Reading side-chain swaps in a nanobody against a DUF2845 protein

The target is a DUF2845 domain-containing protein from Gammaproteobacteria, possibly one domain of it: MRHLVCTALLLASTLANAQSLECYSSERFGTELLKVGDSERAVIEKEPDREVQLETIFGGAAGYRYDFYKRNRTIQVYVRHGVIIRICRVPD

The starting binder is a 121-residue nanobody: QVQLVESGGGLVQAGGSLRLSCTASGYTLSSYFKAWYRQAPGKERELVAAISPDGKTKYADSVKGRFTISRDNTKNTVSLQMDSLKPEDTAVYYCNAPEDEITEYPGREFWGQGTQVTVSS

The two are predicted to dock like this:
Amino acid sequence: MRHLVCTALLLASTLANAQSLECYSSERFGTELLKVGDSERAVIEKEPDREVQLETIFGGAAGYRYDFYKRNRTIQVYVRHGVIIRICRVPD
Amino acid sequence: QVQLVESGGGLVQAGGSLRLSCTASGYTLSSYFKAWYRQAPGKERELVAAISPDGKTKYADSVKGRFTISRDNTKNTVSLQMDSLKPEDTAVYYCNAPEDEITEYPGREFWGQGTQVTVSS
């Protein structure tokens, strides 16, 4: 079950093994490093493939997630209040 | 290993009341958010109520004024008082404790196995 409660892990029959997202304090983009605490501008300059507006469990806006599609994984960069708060890899 | 254990479900007549309780074992979750979700047969799971570590609450429109969420951090417990129950409230109720308020955020969260509430007309 994921934080959204809508994960297929509980309902779609394959409970499970919530996919373990691996999250890090930094990630390399070419010759540059993005890290937790960096500005949202630094993320946007890397030209993310997707932008997702995040919500809280209470229904309010909670910043953005920027997705970068790589060969066999997606890098997810979470931004709130204009700064990176988390960076995770999701296998494709 | 942390487990959330729900109790207080059962069969009740319409208009009646139940109090659900959910206790975390083995670890205190005082800094976590707490929520109750429910899922009726053939329907998608829906948020019923949520409470923040500092006591901010939210309710689904269908339960406002009838349900009250509360937490007791000294007992590591979250409760849902359900009054004026209707047949439409029949569902499995799940306790949830996410570390962060952001939905779909990759953080720690815990779920109970669910408790059945059945409201007969």

The site on the target includes strand residues L54, E55, A62, Y78, R80, I85, R86, C23 and C88, and loop residues L21, T56, I57, F58 and G59. At the start, the binder's CDR1 and CDR2 gather around target I57 and F58, while CDR3 runs alongside target E55 to I57 and reaches across to Y78 and R86.

Nothing here is measured in a laboratory: all structures and binding effects are computed. Numbering is sequential along each chain, not by an antibody scheme. Swaps are always in the binder, and each design is compared with the parent, the best design so far.

Q: I51 in CDR2 only grazes target F58, while Y105 in CDR3 rests on target Y78, I85 and R86. What do I51W and Y105N do together?

A: The pair is expected to hurt, and no reliable pose emerges. Asparagine may cover too little of that patch, or tryptophan may crowd CDR2; the two cannot be separated here.

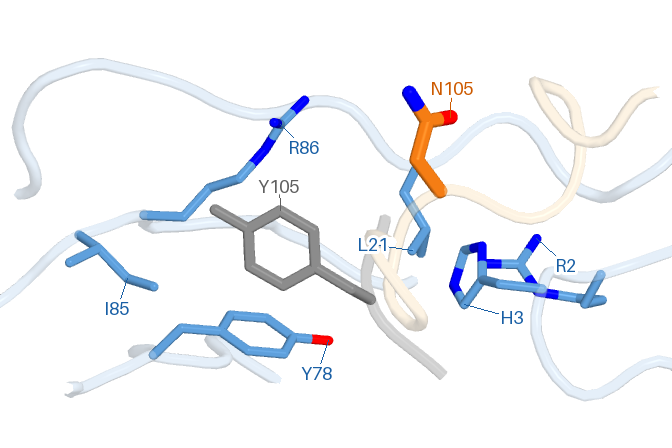
Y105N, laid onto the parent's pose near target L21, Y78, I85 and R86, with the old side chain gray, the new one orange and the target's residues blue. Dashes in these pictures mark polar contacts in a single prediction; the text follows the consensus of the predictions, so the two can differ.

Q: A50 in CDR2 touches target I57 and F58. E104 in CDR3 forms a salt bridge with target R65 and a backbone hydrogen bond to target Y78. How do A50I and E104M fare?

A: They are expected to hurt, leaving the binder's placement uncertain. Isoleucine may not fit where alanine does, and methionine cannot form a salt bridge, so either could be responsible.

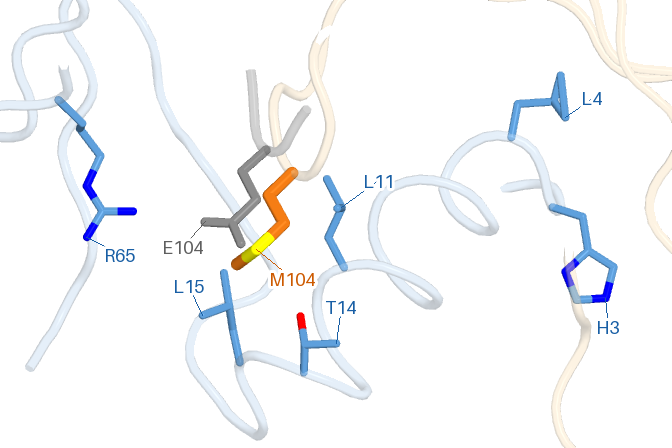
E104M, with target H3, L4, L11, T14, L15 and R65.

Q: F33 in CDR1 lies against target F58. What follows from F33Y?

A: This swap is expected to help, and it joins the parent. The pose shifts, and Y33 touches target I57 as well as F58. Tyrosine keeps the aromatic ring and adds a hydroxyl, which may let it sit more snugly against the loop.

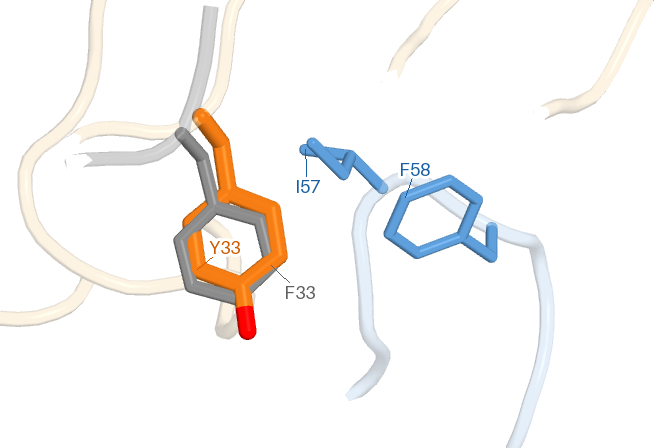
F33Y beside target I57 and F58.

Q: Y33 touches target I57 and F58, and K58 in CDR2 lies against target F58 and hydrogen-bonds to its backbone. E101 in CDR3 touches target T56, pairs backbones with I57 and forms a salt bridge with R80. What about Y33M, K58N and E101D?

A: Together they are expected to hurt. M33 keeps both contacts, N58 moves its hydrogen bond to the backbone of target I57, and D101 adds a contact with target F58. But the pose shifts: binder T103 loses target I57, and binder P106 loses target C23 and C88. The cost may lie in this loosening of CDR3.

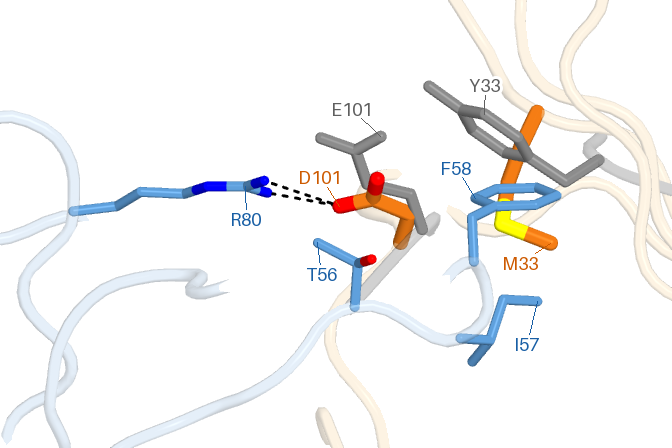
E101D and Y33M, with target T56, I57, F58 and R80.

Q: I102 in CDR3 sits against target L54 and A62. What is the effect of I102S?

A: A large loss is predicted: the swap is expected to hurt badly, and the complex cannot be placed with confidence. Small, polar serine probably leaves these nonpolar side chains uncovered.

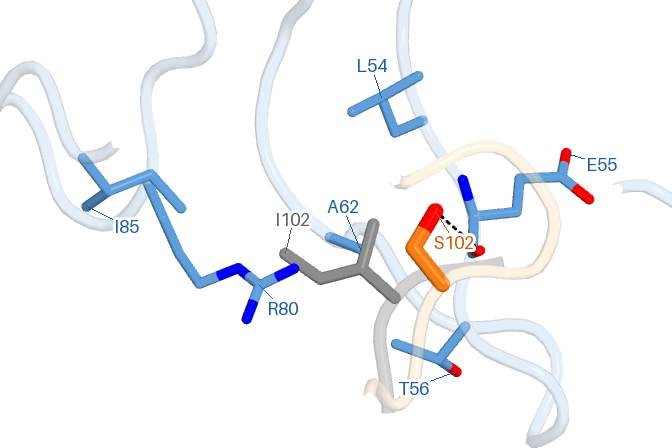
I102S among target L54, E55, T56, A62, R80 and I85.

Q: Y105 rests on target Y78, I85 and R86. How does Y105F compare?

A: Removing the hydroxyl is expected to help, so F105 is carried forward. It touches the same three residues, and the contacts alone do not explain the gain. Plausibly the ring does the work, and a hydroxyl with no hydrogen bond to the target is a burden.

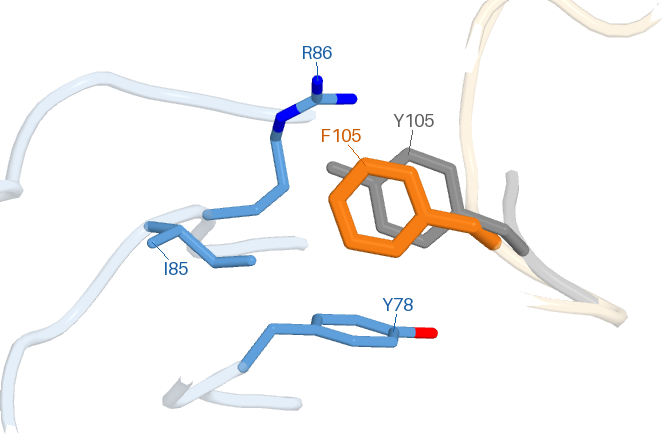
Y105F against target Y78, I85 and R86.

Q: E101 touches target T56, pairs backbones with I57 and forms a salt bridge with R80. What does E101D do alone?

A: In this parent it is expected to hurt. D101 keeps those interactions and adds target F58. Nearby, binder T103 gains a hydrogen bond to the backbone of target T56 but stops packing against T56 and I57. The shorter acid may tug this particular version of the loop out of its best fit.

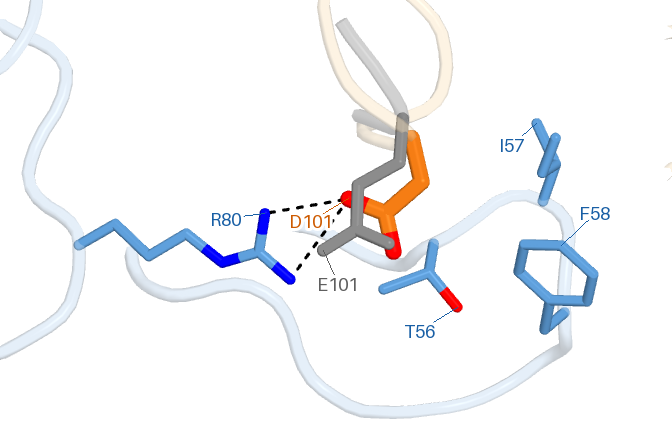
E101D, with target T56, I57, F58 and R80.

Q: In CDR2, I51 grazes target F58 and S52 lies against it. G107 in CDR3 just brushes target R86. What comes of I51H, S52P and G107T?

A: The trio is expected to hurt severely, and no dependable pose is found. Adding a proline and removing a glycine both restrict the backbone, while histidine puts a polar ring in place of a hydrophobic side chain. Any of these might distort a loop.

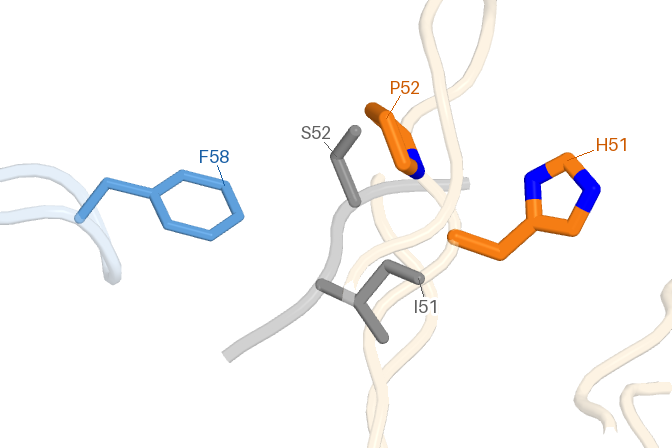
S52P and I51H near target F58.

Q: F105 covers target Y78, I85 and R86. Where does F105T lead?

A: It is expected to hurt a great deal, with no trustworthy placement of the binder. Threonine is probably too short to span the three residues, which fits the better showing of both aromatic side chains here.

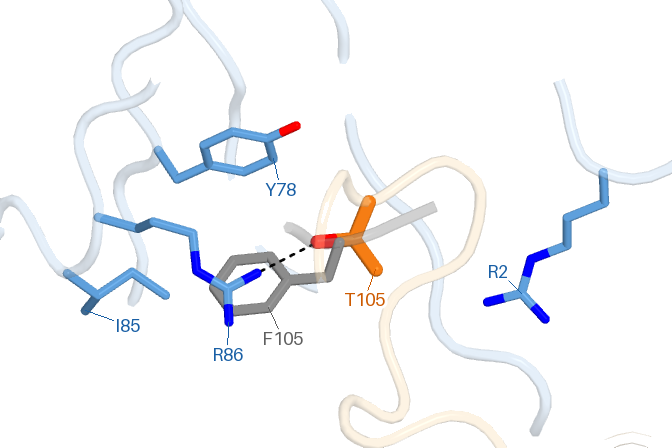
F105T, with target R2, Y78, I85 and R86.

Q: Y33 touches target I57 and F58, and I51 grazes F58. T103 in CDR3 touches target T56 and I57 and hydrogen-bonds to the E55 backbone through both its backbone and its side chain. How do Y33I, I51F and T103N fare?

A: This design is expected to hurt heavily, and its pose is unresolved. Losing the ring at 33, adding bulk at 51 and losing the branched side chain at 103 are all possible causes.

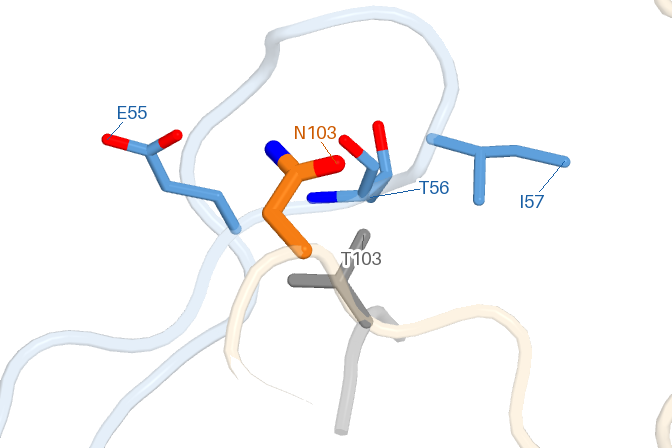
T103N, laid onto the parent's pose beside target E55, T56 and I57.

Q: Y33 touches target I57 and F58, binder K58 lies against target F58, and G107 brushes target R86. What happens with Y33L, K58F and G107E?

A: The combination is expected to hurt greatly and gives no convincing pose. A ring near target F58 and an acid near target R86 sound like good partners, but evidently do not guarantee a fit. No single swap can be blamed.

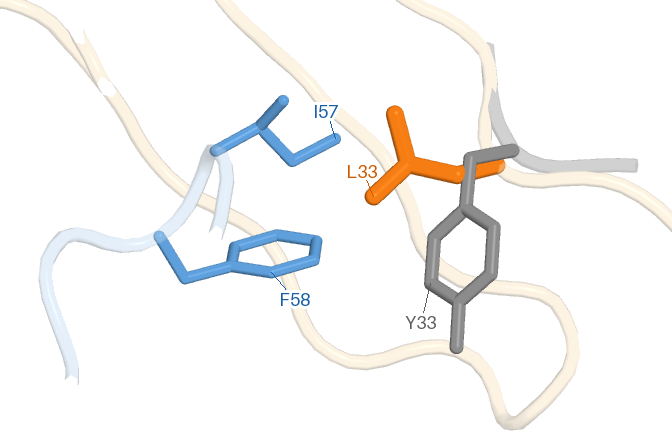
Y33L, laid onto the parent's pose beside target I57 and F58.

Q: K56 in CDR2 lies against target F58. P106 in CDR3 nestles against target C23, Y78 and C88, and its backbone hydrogen-bonds to R86. What do K56H and P106F bring?

A: They are expected to hurt sharply, and the binder has no well-defined position. Phenylalanine may be too large for proline's niche and gives up its rigid backbone, though the loss of lysine could also matter.

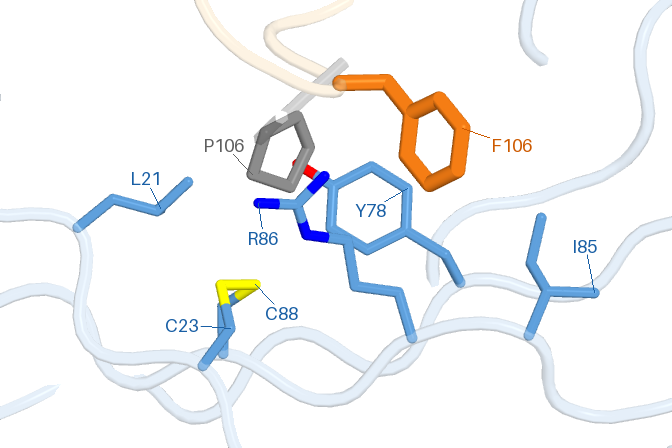
P106F among target L21, C23, Y78, I85, R86 and C88.

Q: K56 lies against target F58, while T103 touches target T56 and I57 and makes two hydrogen bonds to the E55 backbone. What is the result of K56R and T103I?

A: The pair is expected to help, and both swaps enter the parent. R56 still meets target F58. I103 gives up the side-chain hydrogen bond, keeps the backbone pairing and lies along target E55, T56 and I57, while binder E101 gains target F58. Isoleucine offers threonine's branching with more nonpolar surface, and arginine's flat, charged end suits an aromatic ring. Either may supply the gain.

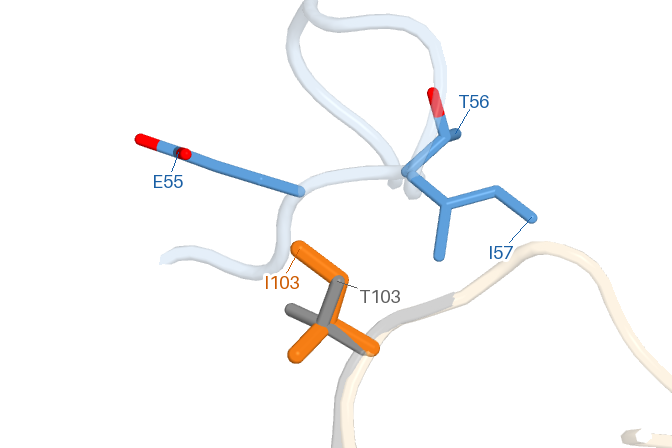
T103I along target E55, T56 and I57.

Q: In CDR3, D100 has no lasting target contact, and E104 now only skims target Y78. E101 touches target T56 and F58, pairs backbones with I57 and forms a salt bridge with R80. What of D100S, E101D and E104G?

A: All three are kept, since together they are expected to help. S100 stays clear of the target and G104 still skims Y78. D101 retains glutamate's interactions, adding a hydrogen bond to target T56 and packing against I57. Binder E99 gains a salt bridge with target R86 and binder I102 reaches target R80, although Y33 loses target I57.

E101D alone hurt in an earlier parent, so context seems to matter. The flexibility of G104, the removal of two acids or the presence of I103 may let the loop accommodate the shorter side chain.

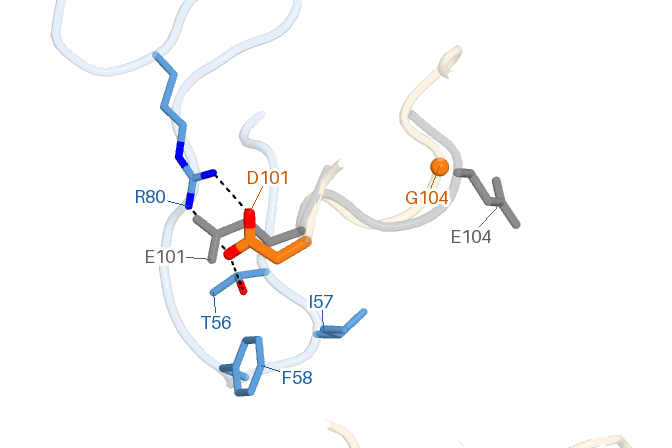
E101D and E104G, with the old binder laid onto the new pose near target T56, I57, F58 and R80.

Q: I103 pairs backbones with target E55 and lies along E55, T56 and I57. How does I103E perform?

A: It is expected to hurt a lot. The backbone pairing survives, but the pose shifts and E103 packs only against target I57. Binder D101 loses its hydrogen bond to target T56 and its contact with F58. An acid beside target E55 may be repelled, and it lacks the branching that threonine and isoleucine share.

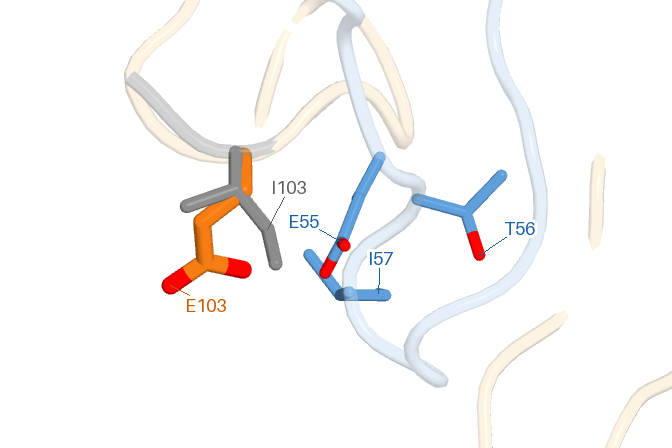
I103E beside target E55, T56 and I57.

Q: Binder D54 in CDR2 has no persistent contact with the target. What does D54G do?

A: It is expected to make little difference, and the parent stands. G54 makes no steady contact either, so the interface probably does not depend on this side chain.

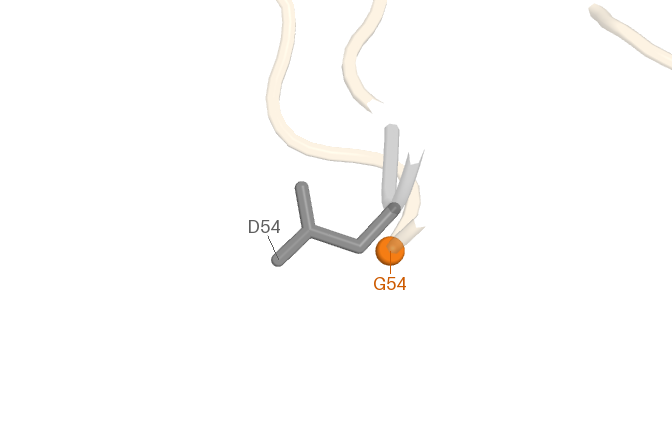
D54G, with no target residue close enough to be drawn.

Q: S31 in CDR1 makes no steady target contact. What follows from S31N?

A: Predicted binding is essentially unchanged, and the swap is not adopted. N31 also stays off the target, so one small polar residue seems as good as the other.

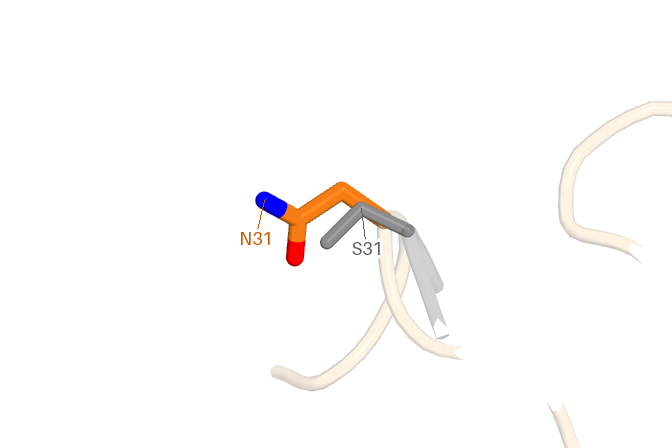
S31N, with no target residue near enough to be shown.

Q: T28 in CDR1 and D54 in CDR2 lack steady target contacts, while binder K58 lies against target F58. How do T28D, D54G and K58H fare?

A: The expected effect is about neutral, so the parent is retained. D28 and G54 stay off the target. H58 keeps target F58 and hydrogen-bonds to its backbone, and framework residue L47 picks up target I57. However, binder E99 loses its salt bridge with target R86, and D101 stops packing against target T56. The gains and losses may cancel.

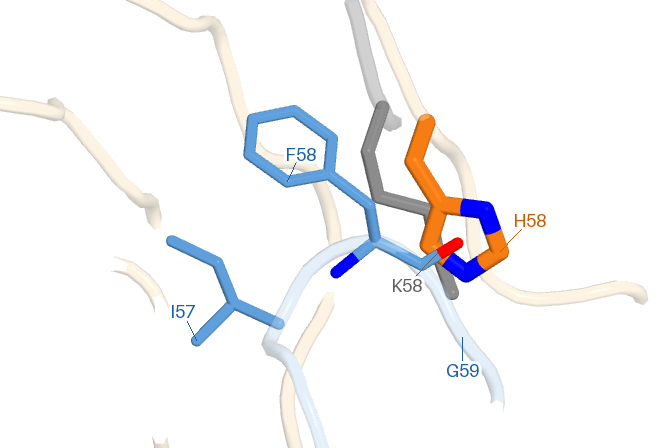
K58H near target I57, F58 and G59.

Q: R56 lies against target F58. What is the effect of R56L?

A: This swap is expected to hurt substantially. L56 still touches target F58, so the contacts do not explain the drop. Lysine and arginine may suit the position because their long chains can lie on the ring while offering a positive charge, which leucine lacks.

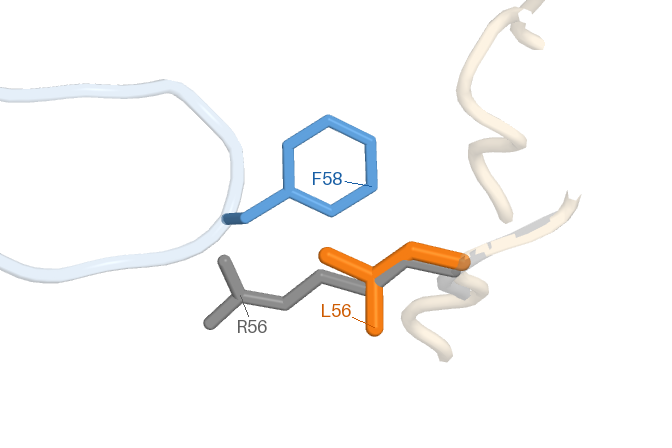
R56L beside target F58.

The best design overall carries F33Y, K56R, D100S, E101D, T103I, E104G and Y105F. It is predicted to bind far better than the start, with a confidently modelled interface. Its sequence is: QVQLVESGGGLVQAGGSLRLSCTASGYTLSSYYKAWYRQAPGKERELVAAISPDGRTKYADSVKGRFTISRDNTKNTVSLQMDSLKPEDTAVYYCNAPESDIIGFPGREFWGQGTQVTVSS

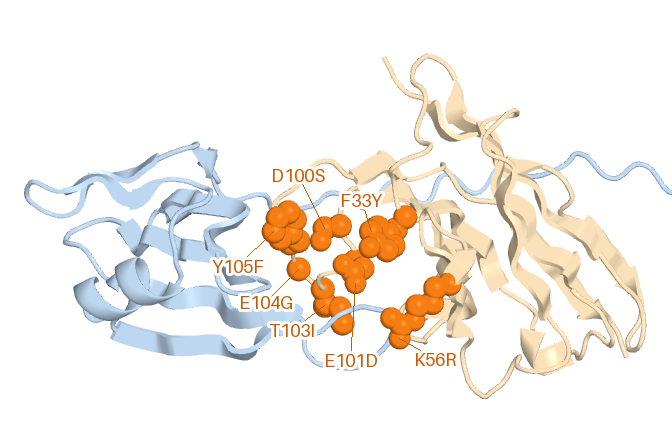
The whole final complex, with the target pale blue, the binder pale orange and the side chains that differ from the start as orange spheres.

The predictions favor a binder that surrounds target F58 and lays CDR3 along the neighboring stretch. Binder Y33, A50, S52, R56 and K58 do the surrounding. Tyrosine is preferred at 33 and a long, basic side chain at 56, while 58 appears to tolerate histidine.

In CDR3, binder 101 and 103 pair backbones with target I57 and E55. The models favor an acid at 101 facing target R80, with aspartate succeeding only alongside other swaps, and E99 adds a salt bridge with target R86. They also favor a hydrophobic side chain at 102 against target L54, a branched, uncharged one at 103, and phenylalanine at 105 over target Y78, I85 and R86. P106 completes the interface against target L21, C23, Y78 and C88.

The clearest things to avoid are small polar residues at binder 102 or 105, an acid at 103 and leucine at 56. Swaps at 50, 51, 52, 106 and 107 appear only in combinations predicted to hurt, so they call for caution without individual blame. Binder positions 28, 31 and 54 lie off the interface and show little predicted effect.